The target is a DUF4362 domain-containing protein from Bacillales.

Target sequence: MNWRNGIFVLFSLIFISGCQSADKIPEFISSPEDVVNKPNGIQNIERFEQFLSNMKEGKEDEVRIVHYTIEGDPILHVLEYDGEIIHSTYDTRRDKYGQGSVSQTTCSSIEEIQTGEDTEYNLEGSGNSEVNIILTVQE

The starting design was a helical minibinder of 79 residues: DDIEELERLLEKAESSDEKEAEKLLKEMRKYRANLTNPNVLKKIYKENPEEYDEIYEKVKFLSHKMREILKKIKKVKKQ

The site combines strands and loops. Target N37, K38 and P39 form one patch with H67, Y68 and the stretch from I133 to Q138, with acidic E117 and D118 nearby. Loops supply hydrophobic I70, acidic E71 and the segment from D95 to Q99. The binder faced this surface with its second, third and fourth helices.

All structures and outcomes here were computed rather than measured, and real binding may differ. Every mutation was in the binder, and each trial was compared with the current lead, the best design up to that point.

Trial 1, P38T+K42R+Y56H, ranked lower than the starting design. Binder P38 had nestled against target N37, K38, P39, H67 and Y68. Threonine hydrogen-bonded to the Y68 backbone but no longer reached H67. The new arginine lost the lysine's contacts with target Q138, while histidine at 56 still touched target I70. Binder T36 also lost its backbone hydrogen bond to I70, suggesting a shift in how the binder sat, though no single mutation could be blamed.

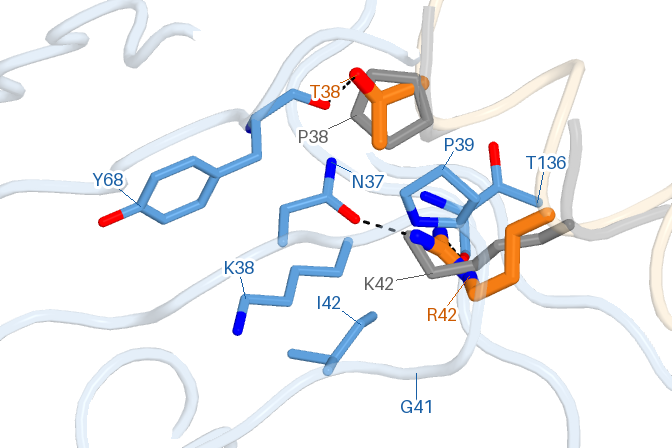
K42R and P38T near target N37, K38, P39, Y68 and T136, with old side chains in gray, new ones in orange and target residues in blue. In every panel, a dashed line is a polar contact in that particular model; some don't hold up in repeat predictions, and the text doesn't count them.

In trial 2, P38R+K42R+R67Q was predicted to impair binding severely. The binder could not be placed reliably on the target, so there were no new contacts to interpret. One plausible cause is that a long, charged arginine did not fit where the compact proline had sat, although the contact between binder R67 and target Y97 may also have suffered.

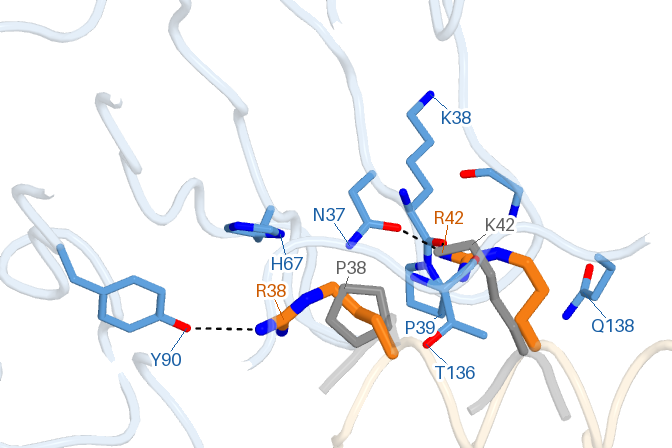
K42R and P38R with target N37, K38, P39, H67, Y90 and Q138.

Predicted affinity was lower for R29Y+P38H+K42Q in trial 3. Tyrosine kept the contact with target Q99, and histidine formed hydrogen bonds to target N37 and the Y68 backbone. Glutamine, however, lost the lysine's contacts with target I42 and Q138, and the backbone bond between binder T36 and target I70 disappeared again. New hydrogen bonds need not help when existing ones are displaced. The starting design remained the current lead.

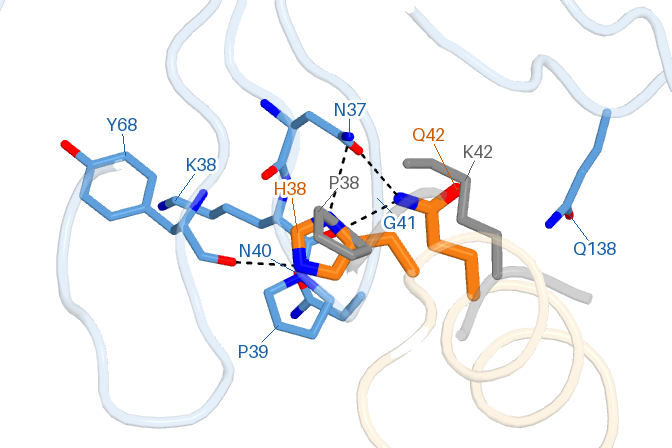
K42Q and P38H beside target N37, K38, P39, N40 and Y68.

Trial 4 introduced R29F+R67H and ranked far higher. Where arginine had touched target Q99, phenylalanine lay against both G98 and Q99. Histidine preserved the contact with target Y97, and binder T36 gained one with target T69. Glycine leaves its backbone accessible to a flat ring, which may explain part of the gain, as may the replacement of flexible side chains with stiffer ones. Neither mutation was tested alone, and both entered the current lead.

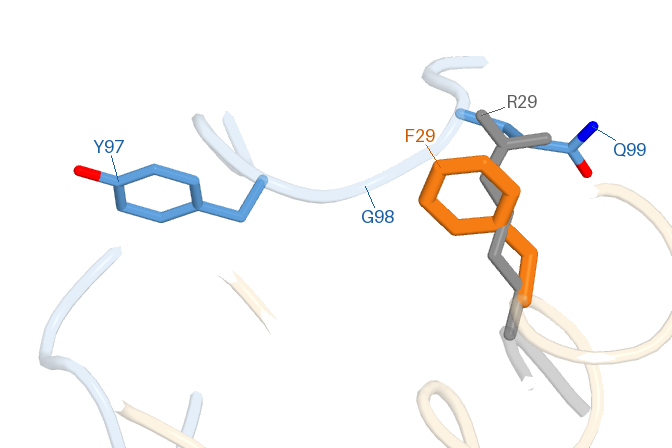
R29F beside target Y97, G98 and Q99.

Trial 5, T36G+V59I, left predicted affinity about the same and was not kept. Glycine gave up the threonine's packing against target T69 and I70 but retained the backbone hydrogen bond to I70, which requires no side chain. Isoleucine made firm contact with I70, which the shorter valine had only grazed. A loss and a gain may have cancelled, or both may have been unimportant.

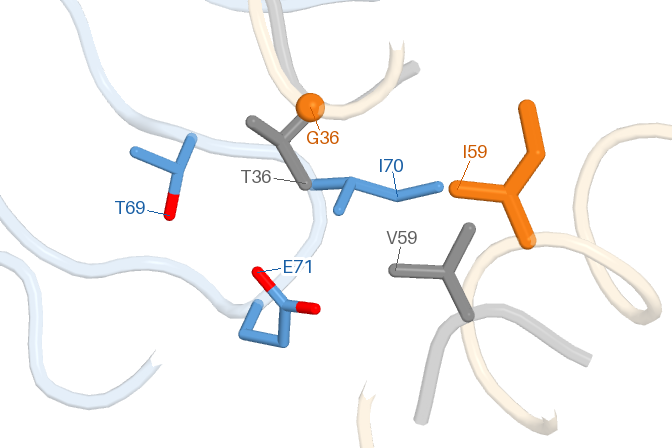
T36G and V59I around target T69, I70 and E71.

With Y45I+K46Y+V59N, trial 6 ranked far lower. Binder Y45 had covered target P39 and N40, whereas isoleucine reached only P39. Tyrosine at 46 hydrogen-bonded to target E117 but removed a positive charge from an acidic neighborhood. Asparagine at 59 lost the valine's light contact with target I70, and binder K42 packed less extensively. The loss of both charge and nonpolar contact probably contributed.

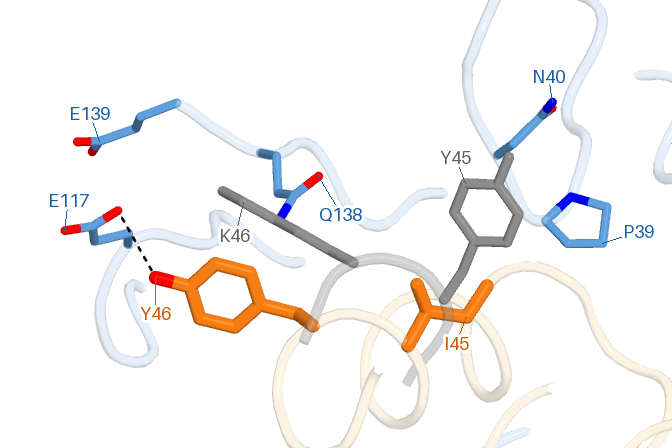
Y45I and K46Y with target P39, N40, E117, Q138 and E139.

R32F+I55V, in trial 7, was predicted to impair binding greatly. Binder R32 had formed salt bridges with target E71 and D95 while resting against Y97. Phenylalanine kept only the Y97 contact, and binder F29 came away from target G98 and Q99. Since binder I55 had merely brushed target I70, the missing salt bridges are the likelier explanation: an aromatic ring can replace an arginine's packing, but not its charge.

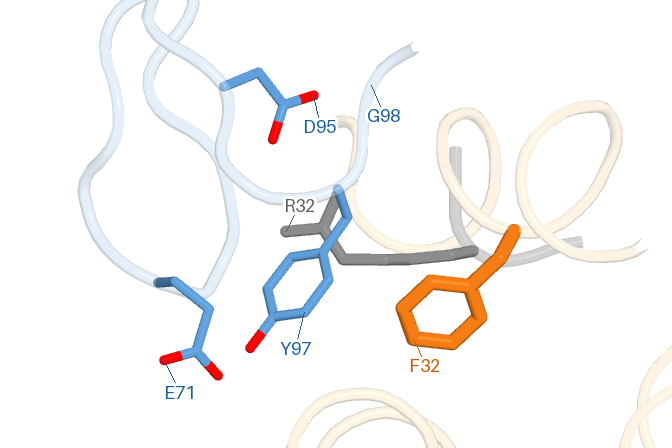
R32F among target E71, D95, Y97 and G98.

Trial 8 tested K26E+Y45L, which ranked lower. Leucine touched target P39 and N40 just as tyrosine had, while glutamate lost the lysine's marginal contact with target Q99. The backbone of binder N39 lost a hydrogen bond to target T136, but that had also happened without penalty in trial 5. The contacts did not clearly explain this result.

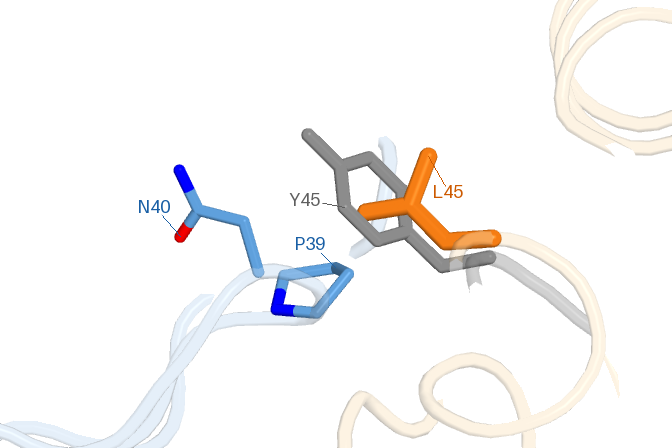
Y45L next to target P39 and N40.

In trial 9, T36A+K42R+Y56F ranked about level with the current lead, which stayed in place. Alanine preserved the backbone bond to target I70, and phenylalanine packed against I70 as tyrosine had. The arginine side chain added hydrogen bonds to target Q138 and the T136 backbone, and binder K46 paired with target D118. These gains may have been offset by binder Y45 leaving target P39 and N40.

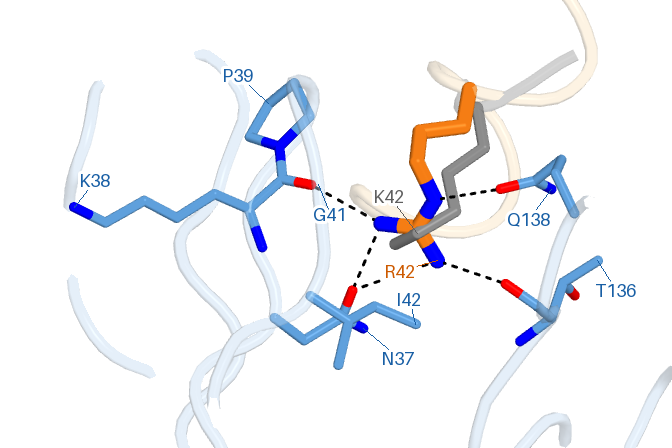
K42R with target N37, K38, P39, T136 and Q138.

Trial 10 combined K12L+K42R+V59I and was predicted to improve binding. Arginine again linked target N37 and Q138 with the backbones of K38 and T136, a span well suited to its broad, hydrogen-donating guanidinium group. Isoleucine settled against target I70, and binder K46 gained a salt bridge to target D118. Position 12, in the first helix, had no lasting target contact before or after. Both K42R and V59I had appeared in neutral trials, so the gain could reflect their combination or an indirect effect of K12L. All three were carried forward.

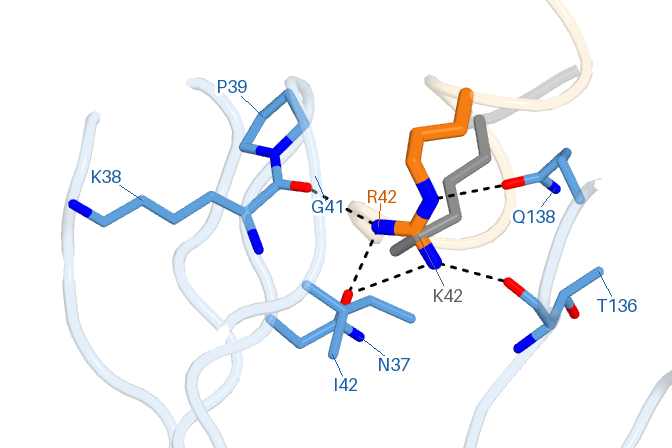
K42R amid target N37, K38, P39, G41, I42, T136 and Q138.

Predicted affinity was higher with V40T+Y56F+M66L in trial 11, and this design became the current lead. Positions 40 and 66 made no consistent contact with the target in either form. Phenylalanine still lay against target I70 but lacked the hydroxyl with which tyrosine had bonded to its backbone. That bond was apparently dispensable. The contacts did not account for the improvement, which might have arisen within the binder itself.

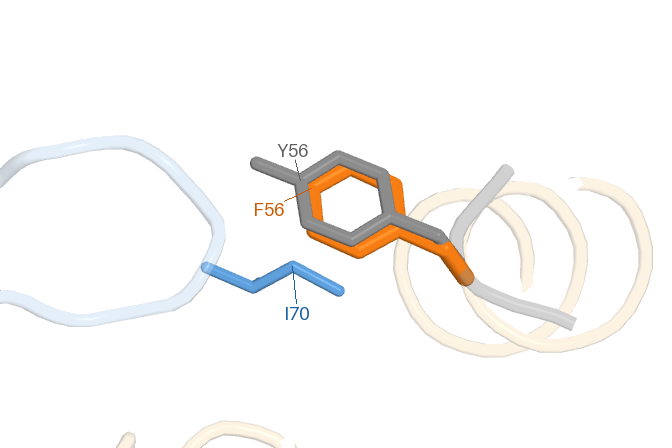
Y56F beside target I70.

Trial 12, N39D+R42E, ranked lower. Binder N39 had hydrogen-bonded to target N37 and the backbones of I134 and T136. Aspartate lost the I134 bond along with the packing against L135. Glutamate at 42 kept none of the arginine's hydrogen bonds and touched only target Q138, while binder K46 parted from target D118. Carboxylates cannot donate hydrogen bonds to backbone carbonyls, which probably made them poor partners for these strands.

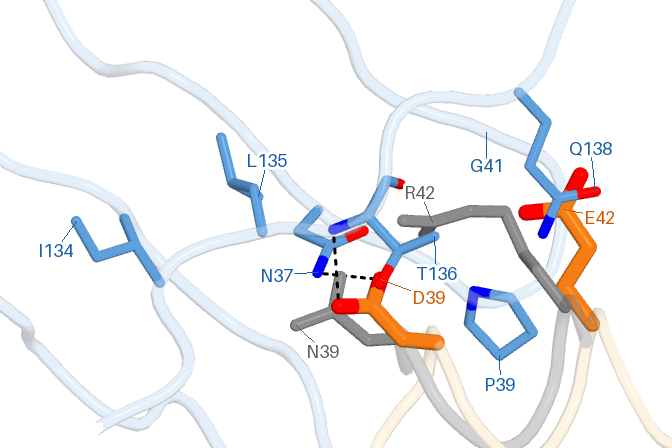
R42E and N39D with target N37, I134, L135, T136 and Q138.

For R32I+T36Q+P38V in trial 13, predicted affinity was much lower, and no dependable arrangement of the complex emerged. Isoleucine could not have supplied the salt bridges to target E71 and D95, and the other mutations altered residues that had fitted against target I70 and the patch around P39. The result agreed with earlier losses involving binder positions 32 and 38, without separating their effects.

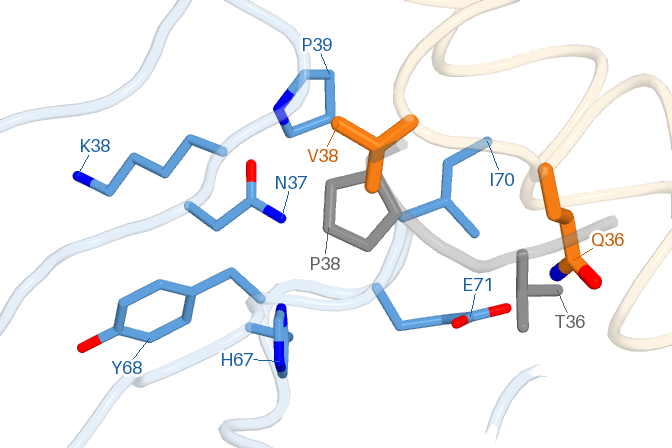
P38V and T36Q near target N37, P39, H67, Y68, I70 and E71.

In trial 14, F29L+N39A+F56E was predicted to impair binding. Leucine touched target Q99 but not G98, and alanine removed the side-chain hydrogen bonds to target N37, I134 and T136. Glutamate still contacted target I70, but set a charge beside a hydrophobic side chain. Any of these could have been costly, and new contacts elsewhere with target K96 and Q99 evidently did not compensate.

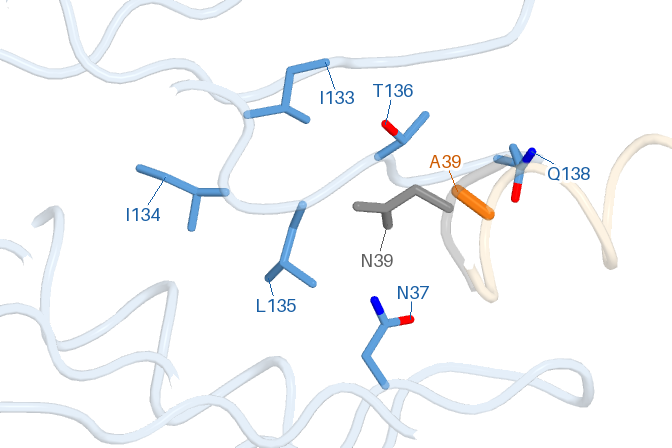
N39A with target N37, I133, I134, L135, T136 and Q138.

Trial 15, F29Q+P38N+H67D, ranked far lower. Each new side chain found a polar partner on the target: glutamine the G98 backbone, asparagine the N37 and Y68 backbones, and aspartate the charge of K96. Yet position 38 no longer packed against target H67 and Y68, binder T36 lost its bond to target I70, and binder N39 lost its bond to target I134. Polar groups must shed water to interact, and here they probably returned less than the close-fitting rings they replaced.

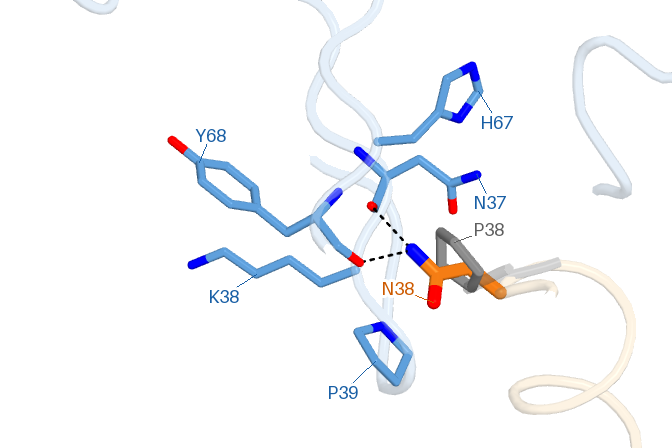
P38N beside target N37, K38, P39, H67 and Y68.

N39F+K46N+S63I sharply lowered predicted affinity in trial 16. The binder's position was too uncertain for new contacts to be read. In the current lead, N39 had bonded to the target's strands, K46 had paired with target E117 and D118, and S63 had hydrogen-bonded to target E71. Removing the charge and putting bulky nonpolar groups in place of small polar ones probably disrupted several parts of the interface at once.

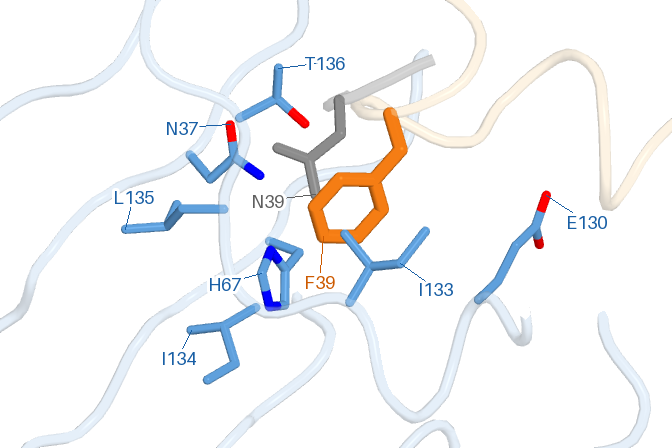
N39F with target N37, H67, E130 and I133 to T136.

The best design overall came from trial 11 and ranked far higher than the start, with a confidently predicted interface. It carried K12L+R29F+V40T+K42R+Y56F+V59I+M66L+R67H.

Final sequence: DDIEELERLLELAESSDEKEAEKLLKEMFKYRANLTNPNTLRKIYKENPEEYDEIFEKIKFLSHKLHEILKKIKKVKKQ

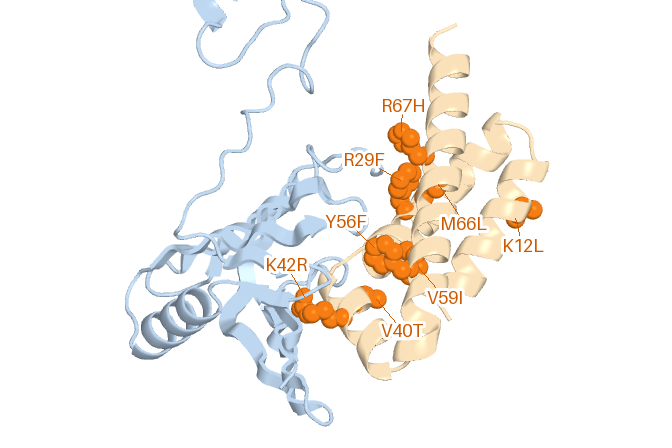
The final complex, with the target in pale blue, the binder in pale orange and side chains that differ from the start as orange spheres.

Because mutations always came in groups, the preferences at individual positions are inferences. Against the target's strands, the predictions favored a compact proline at binder position 38 and hydrogen-bond donors nearby, with asparagine at 39 and arginine or lysine at 42. Positive charges suited the acidic patches, with binder R32 facing target E71 and D95 and binder K46 facing target E117 and D118. Around target I70, the favored design combined a backbone hydrogen bond from position 36, where small residues were tolerated, with nonpolar packing from binder L41, F56 and I59. Along the target loop from Y97 to Q99, the predictions favored the flat rings of binder F29 and H67. They went against combinations that replaced binder P38, removed the positive charge at 32 or 46, put acids at 39 and 42, or traded well-packed rings for extra polar contacts.